Engineer: How does a binder cover a largely oily surface while also satisfying a glutamate and the backbone polar groups within it? That is the problem at this site on the exosortase system-associated protein, TIGR04073 family, from Methylococcaceae.

The target is: MKQFRTLTLATAFALMTLASGAQADSAQKFGRGLAGMTCGVLELPGNIVKETRAKGPIGIPVGLALGVGMIVTRELVGVYEFLTAPFPVPPGFRPILSPEYPWDYFK

The starting helical minibinder is: SERLERALERFVRDRVSFISRLAALRGELHSKIASGDLSPEDRREILEEVLEVVREMIGSTLEFVAVLIEEAIEAHQ

Analyst: All structures and outcomes here are predictions, and experiments might show otherwise. Each variant mutates the reference, the best binder so far, and its mutations carry forward only if it is superior.

Engineer: What do F11Y, R15N and I33M do together?

Analyst: All sit on helix 1. Phe11 grazes target Val41, Ile33 rests against target Phe87, and Arg15 hydrogen-bonds to the target's Met37 backbone and forms a salt bridge with its Glu75. The variant is inferior by the score. Tyr11 makes light contacts and Met33 keeps target Phe87, but Asn15 loses both polar links, the likeliest cost.

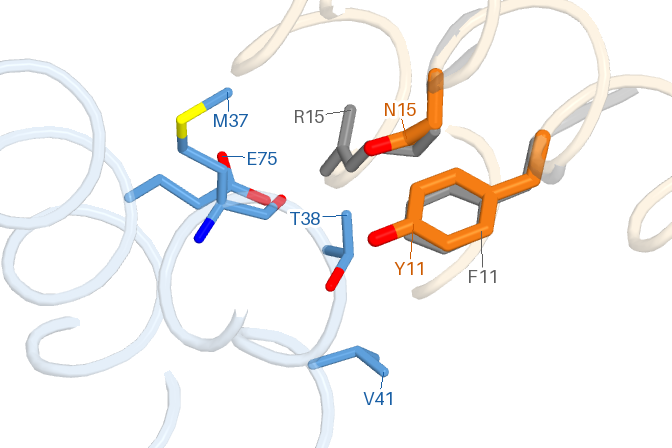
R15N and F11Y near target Met37, Thr38, Val41 and Glu75, with old side chains gray, new ones orange and target residues blue. These views use one predicted model apiece and draw its polar contacts as dashes; the text counts only contacts that most of the models share.

Engineer: And E48S, on helix 2?

Analyst: Glu48 has no lasting target contact. The mutation is computed to be neutral. Serine finds no partner either, which probably explains the indifference.

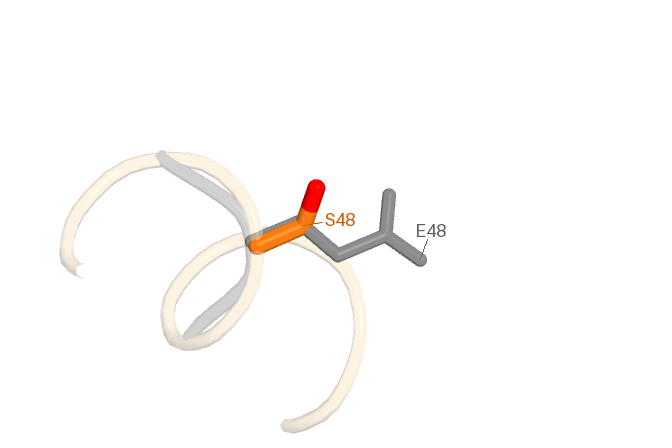
E48S, with no target residue close enough to draw.

Engineer: What about F11M with V65I?

Analyst: Phe11 brushes target Val41, while Val65 on helix 2 skims target Val41, Leu44 and Ile71. The pair is disfavored by the calculation. Met11 keeps the light touch and Ile65 settles against target Val68 and Ile71, so the contacts do not explain the decline.

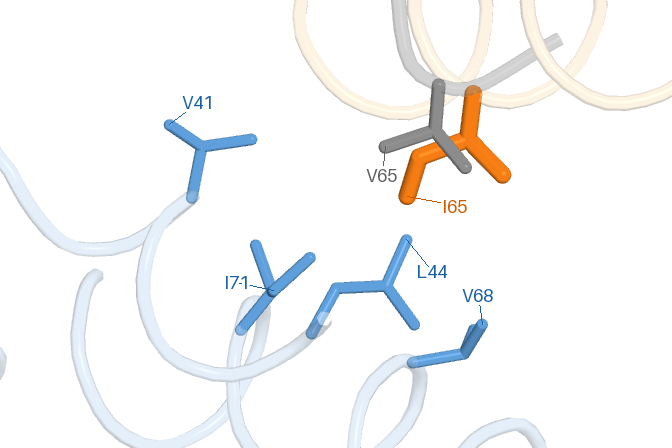
V65I with target Val41, Leu44, Val68 and Ile71.

Engineer: How do R15W, L29I and I33V fare?

Analyst: Arg15 holds its polar links, Leu29 grazes target Leu83, and Ile33 meets target Phe87. This variant is far inferior by the score, and it cannot be placed reliably on the target. Trading a flexible cation for a bulky neutral ring may be responsible, though the mutations are not separated.

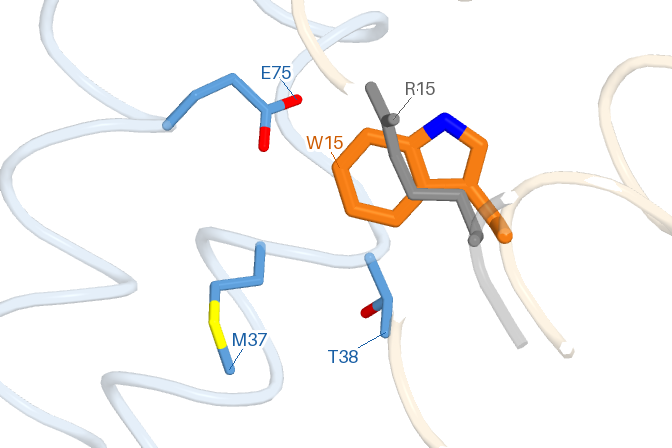
R15W with target Met37, Thr38 and Glu75.

Engineer: And R26I, H30Y and M57K?

Analyst: On helix 1, Arg26 lies against target Phe30, Phe82 and Leu83, and His30 against target Pro86 and Phe87. They hydrogen-bond to the target backbone at Phe82 and Leu83, respectively. Met57 on helix 2 contacts target Glu75 and Val79. The set is computed to be highly unfavorable, with no dependable bound arrangement. It plausibly disturbs too much packing and hydrogen bonding at once.

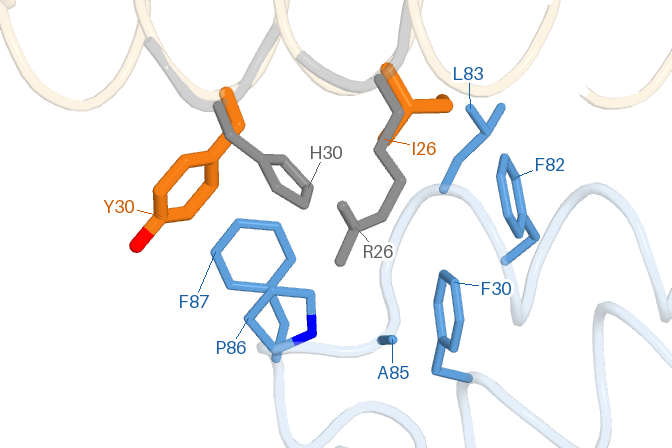
R26I and H30Y, overlaid on the reference pose, with target Phe30, Phe82, Leu83, Pro86 and Phe87.

Engineer: What happens with L22F and R26P?

Analyst: Leu22 nestles against target Val79 and Phe82, a helical turn from the binder's Arg26 and its backbone bond. The calculation strongly disfavors the pair, and the placement is uncertain. Proline tends to break helices and phenylalanine may crowd the site, so either could contribute.

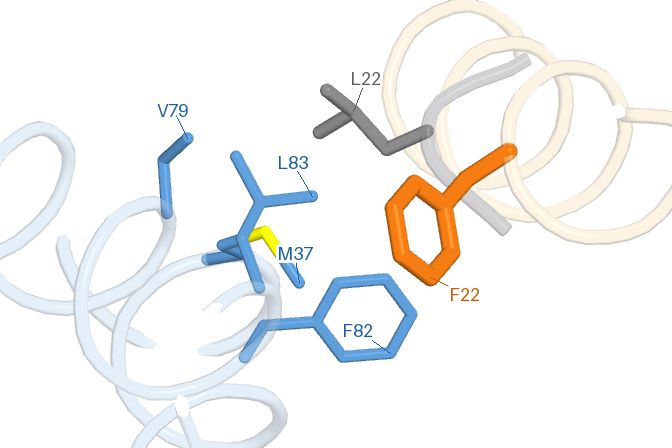
L22F, overlaid on the reference pose, with target Met37, Val79, Phe82 and Leu83.

Engineer: What does F11Y do alone?

Analyst: Phe11 has only its glancing contact with target Val41. The variant is about level by the score. Tyr11 hydrogen-bonds to the target's Thr38 backbone, and binder Met57 gains target Met37. The new bond may merely repay the cost of taking the hydroxyl out of water.

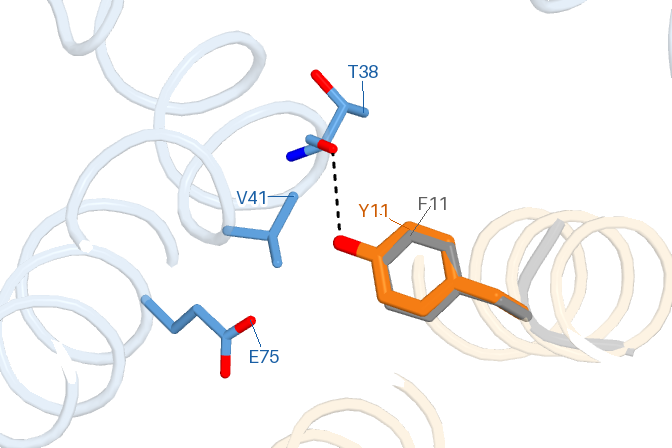
F11Y, with the old binder overlaid on the new pose, near target Thr38, Val41 and Glu75.

Engineer: And L29Y with V65L?

Analyst: Leu29 lightly touches target Leu83, as Val65 does target Val41, Leu44 and Ile71. The combination is computed to be unfavorable. Leu65 meets target Ile71, while Tyr29 bonds to the target's Leu83 backbone and leans on its Phe87. Binder His30 and Ile33 lose those same interactions, and Arg26 loses its packing against target Phe82. Despite gains elsewhere, tyrosine may be displacing useful neighbors.

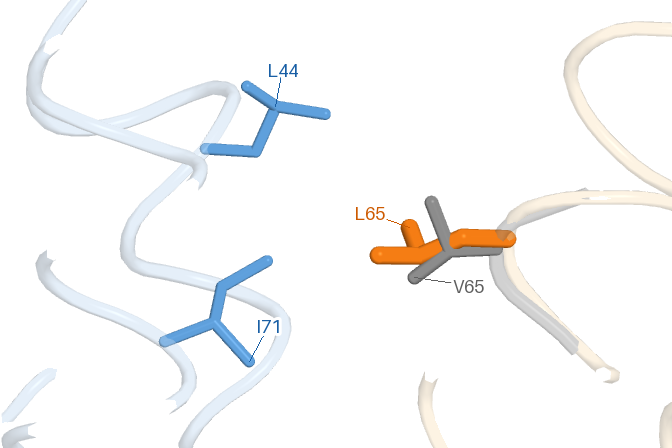
V65L, with the old binder overlaid on the new pose, near target Leu44 and Ile71.

Engineer: What about S20G and T61S?

Analyst: Ser20 on helix 1 has no regular target partner, while Thr61 on helix 2 touches and hydrogen-bonds to target Glu75. The variant is superior by the score and becomes the reference. Gly20 stays unengaged and Ser61 keeps the bond, while binder Met57 gains target Met37 and Val65 closes on target Leu44. Removing a methyl group may let the helix settle, but neither mutation is tested alone.

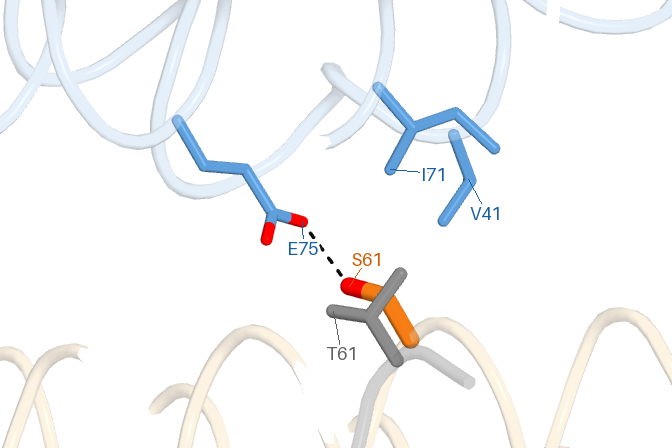
T61S with target Val41, Ile71 and Glu75.

Engineer: How do I19A, A23G and I58V compare?

Analyst: On helix 1, Ile19 contacts target Leu34 and Ala23 grazes target Phe82. On helix 2, Ile58 meets target Val72. The trio is strongly disfavored by the calculation. Ala19 loses its contact, while Gly23 and Val58 keep theirs. Less buried hydrophobic surface and another helix-loosening glycine are plausible causes.

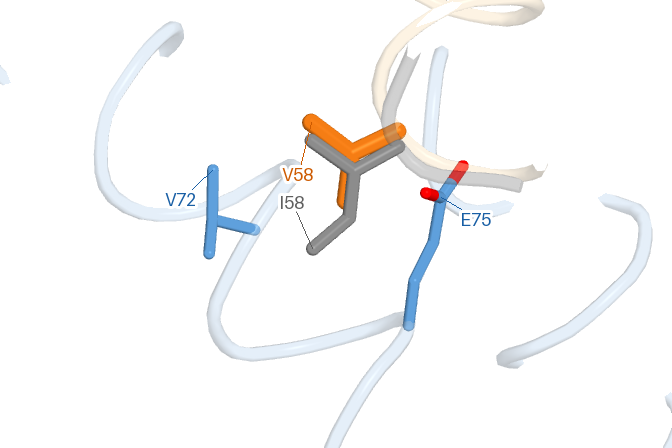
I58V with target Val72 and Glu75.

Engineer: And R15N by itself?

Analyst: Arg15 links the target's Met37 backbone and Glu75. Its replacement is computed to be highly unfavorable. Asn15 only skims target Met37 and Thr38, and new contacts elsewhere, some near the target's N-terminus, do not compensate. Asparagine apparently lacks the necessary reach and charge.

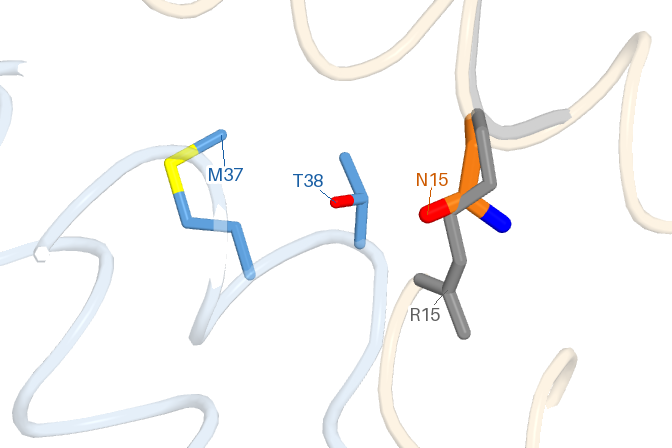
R15N, with the old binder overlaid on the new pose, near target Met37 and Thr38.

Engineer: What comes of R26A with L62E?

Analyst: Arg26 spans target Phe30, Phe82 and Leu83, and Leu62 on helix 2 brushes target Val68. The variant is far inferior by the score and has no trustworthy placement. Alanine cannot supply arginine's packing or hydrogen bond, and glutamate puts charge beside an oily patch. Both may matter.

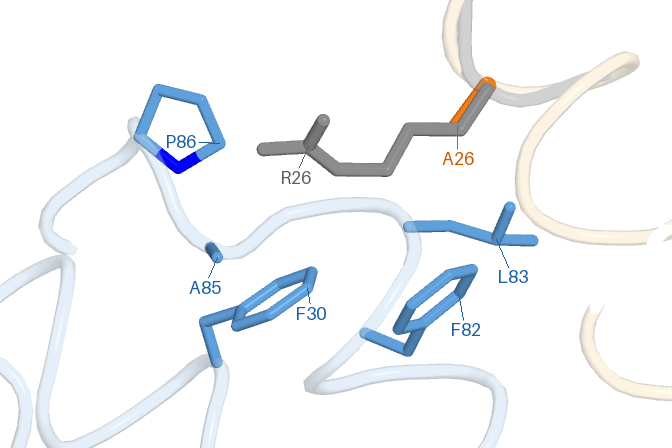
R26A, overlaid on the reference pose, with target Phe30, Phe82, Leu83, Ala85 and Pro86.

Engineer: What about E48S, V54A and L68M?

Analyst: Of these helix 2 residues, only Val54 has a steady partner, target Val79. The calculation favors the variant, so all three mutations enter the reference. Ala54 grazes target Leu76, Met68 grazes target Leu44, and binder Ile58 now presses against target Leu76. The smaller alanine may allow a closer fit, but its share is unresolved. E48S alone is neutral on the starting binder.

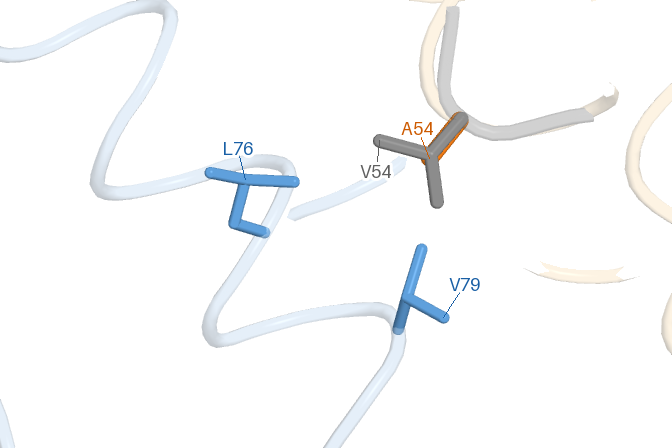
V54A with target Leu76 and Val79.

Engineer: How does R15N behave in this reference?

Analyst: Arg15 still bonds to target Met37 and Glu75. The mutation is computed to be unfavorable. Asn15 again just brushes target Met37 and Thr38, and binder Met57 loses target Glu75. The missing polar links remain the likely reason.

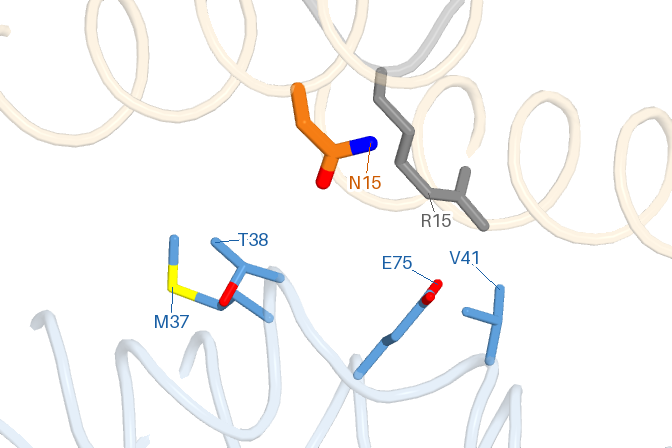
R15N with target Met37, Thr38, Val41 and Glu75.

Engineer: And S61D?

Analyst: Ser61 hydrogen-bonds to target Glu75. The variant is inferior by the score. Asp61 contacts target Ile71 but brings a negative charge close to that glutamate, and binder Met57 loses target Val79. Repulsion in place of a hydrogen bond probably accounts for the result.

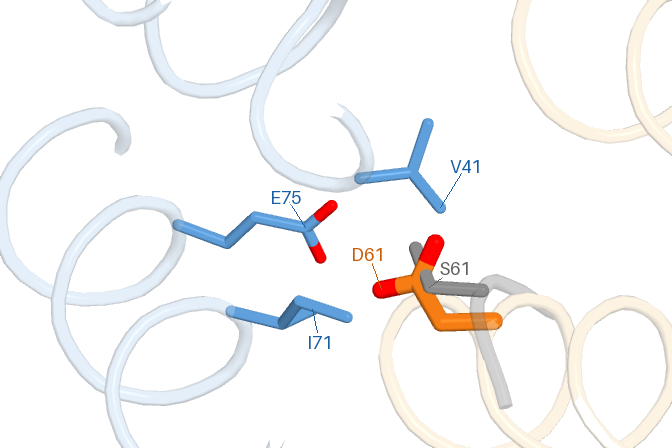
S61D with target Val41, Ile71 and Glu75.

Engineer: What does L62F do?

Analyst: Leu62 only just reaches target Val68. The calculation rates the variant about the same, so leucine stays. Phe62 lies against target Val68, Ile71 and Val72, showing that extra contacts need not improve predicted binding.

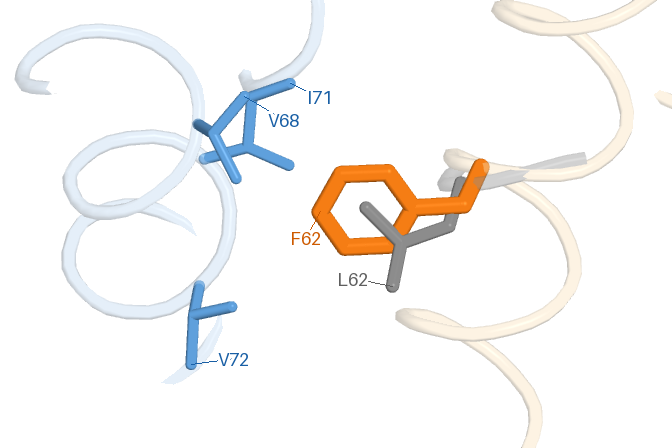
L62F with target Val68, Ile71 and Val72.

Engineer: And L62A?

Analyst: The starting point is the same light contact with target Val68. This mutation is disfavored by the calculation. Ala62 has no lasting target contact. The position seems to need some hydrophobic bulk, with leucine already supplying enough.

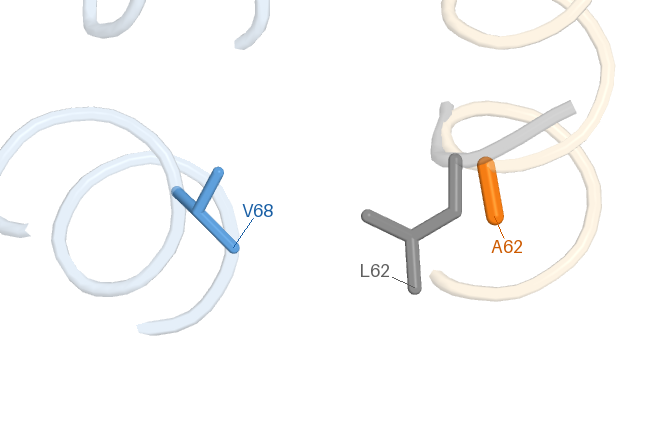
L62A with target Val68.

Engineer: What about F18H?

Analyst: Phe18 on helix 1 has no consistent target contact. The mutation is computed to be favorable and is kept. His18 has no partner either, and binder Met57 loses its contact with target Glu75, so the interface does not explain the gain.

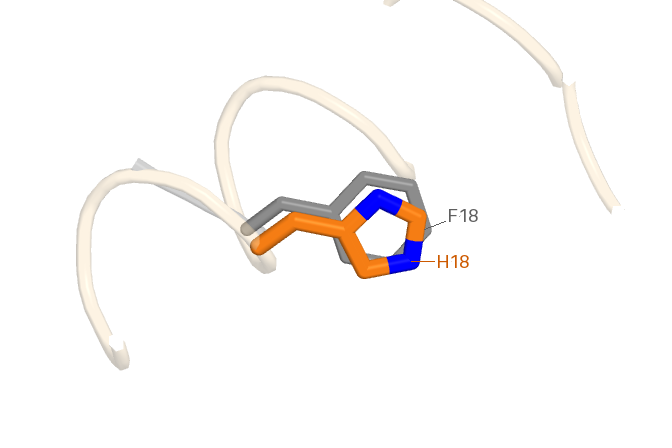
F18H, with no target residue close enough to draw.

Engineer: Which design is best overall?

Analyst: The one carrying F18H, S20G, E48S, V54A, T61S and L68M. It is far superior to the start by the score, and its interface is predicted with confidence.

Its sequence is: SERLERALERFVRDRVSHIGRLAALRGELHSKIASGDLSPEDRREILSEVLEVAREMIGSSLEFVAVMIEEAIEAHQ

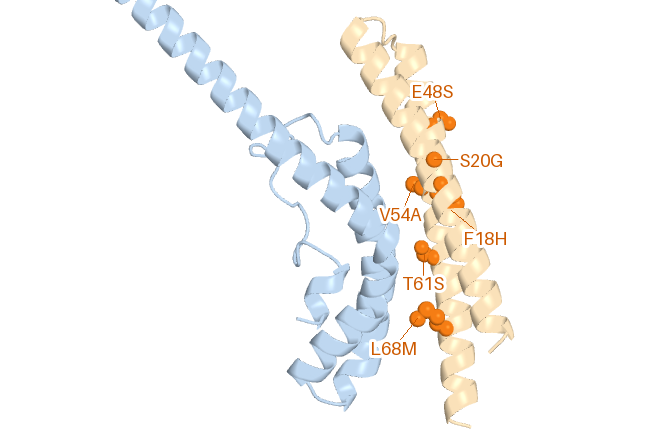
The final complex, with the target pale blue, the binder pale orange and side chains that differ from the start as orange spheres.

Engineer: So what does this target want from a binder?

Analyst: The predictions favor a hydrophobic face with well-placed polar anchors. Target Glu75 is best met by a long cation at binder position 15 and a small hydroxyl at 61. Binder Arg26 and His30 combine packing with bonds to the target backbone, although they are only ever mutated alongside other residues.

Around these, nonpolar binder side chains cover the oily surface: Leu22 on target Val79 and Phe82, Met57 on target Met37 and Val79, and Ile58 on target Val72 and Leu76. Binder Phe11, Ile33, Val50 and Val65 cover target Val41, Phe87, Leu83 and Leu44, respectively. Binder position 54 can be small, while 62 prefers leucine or phenylalanine to alanine.

The predictions argue against replacing binder Arg15 or putting an acid beside target Glu75. More tentatively, they disfavor replacing binder Arg26, placing proline within a helix, trimming several hydrophobic side chains together, and adding a large residue that takes over its neighbors' contacts.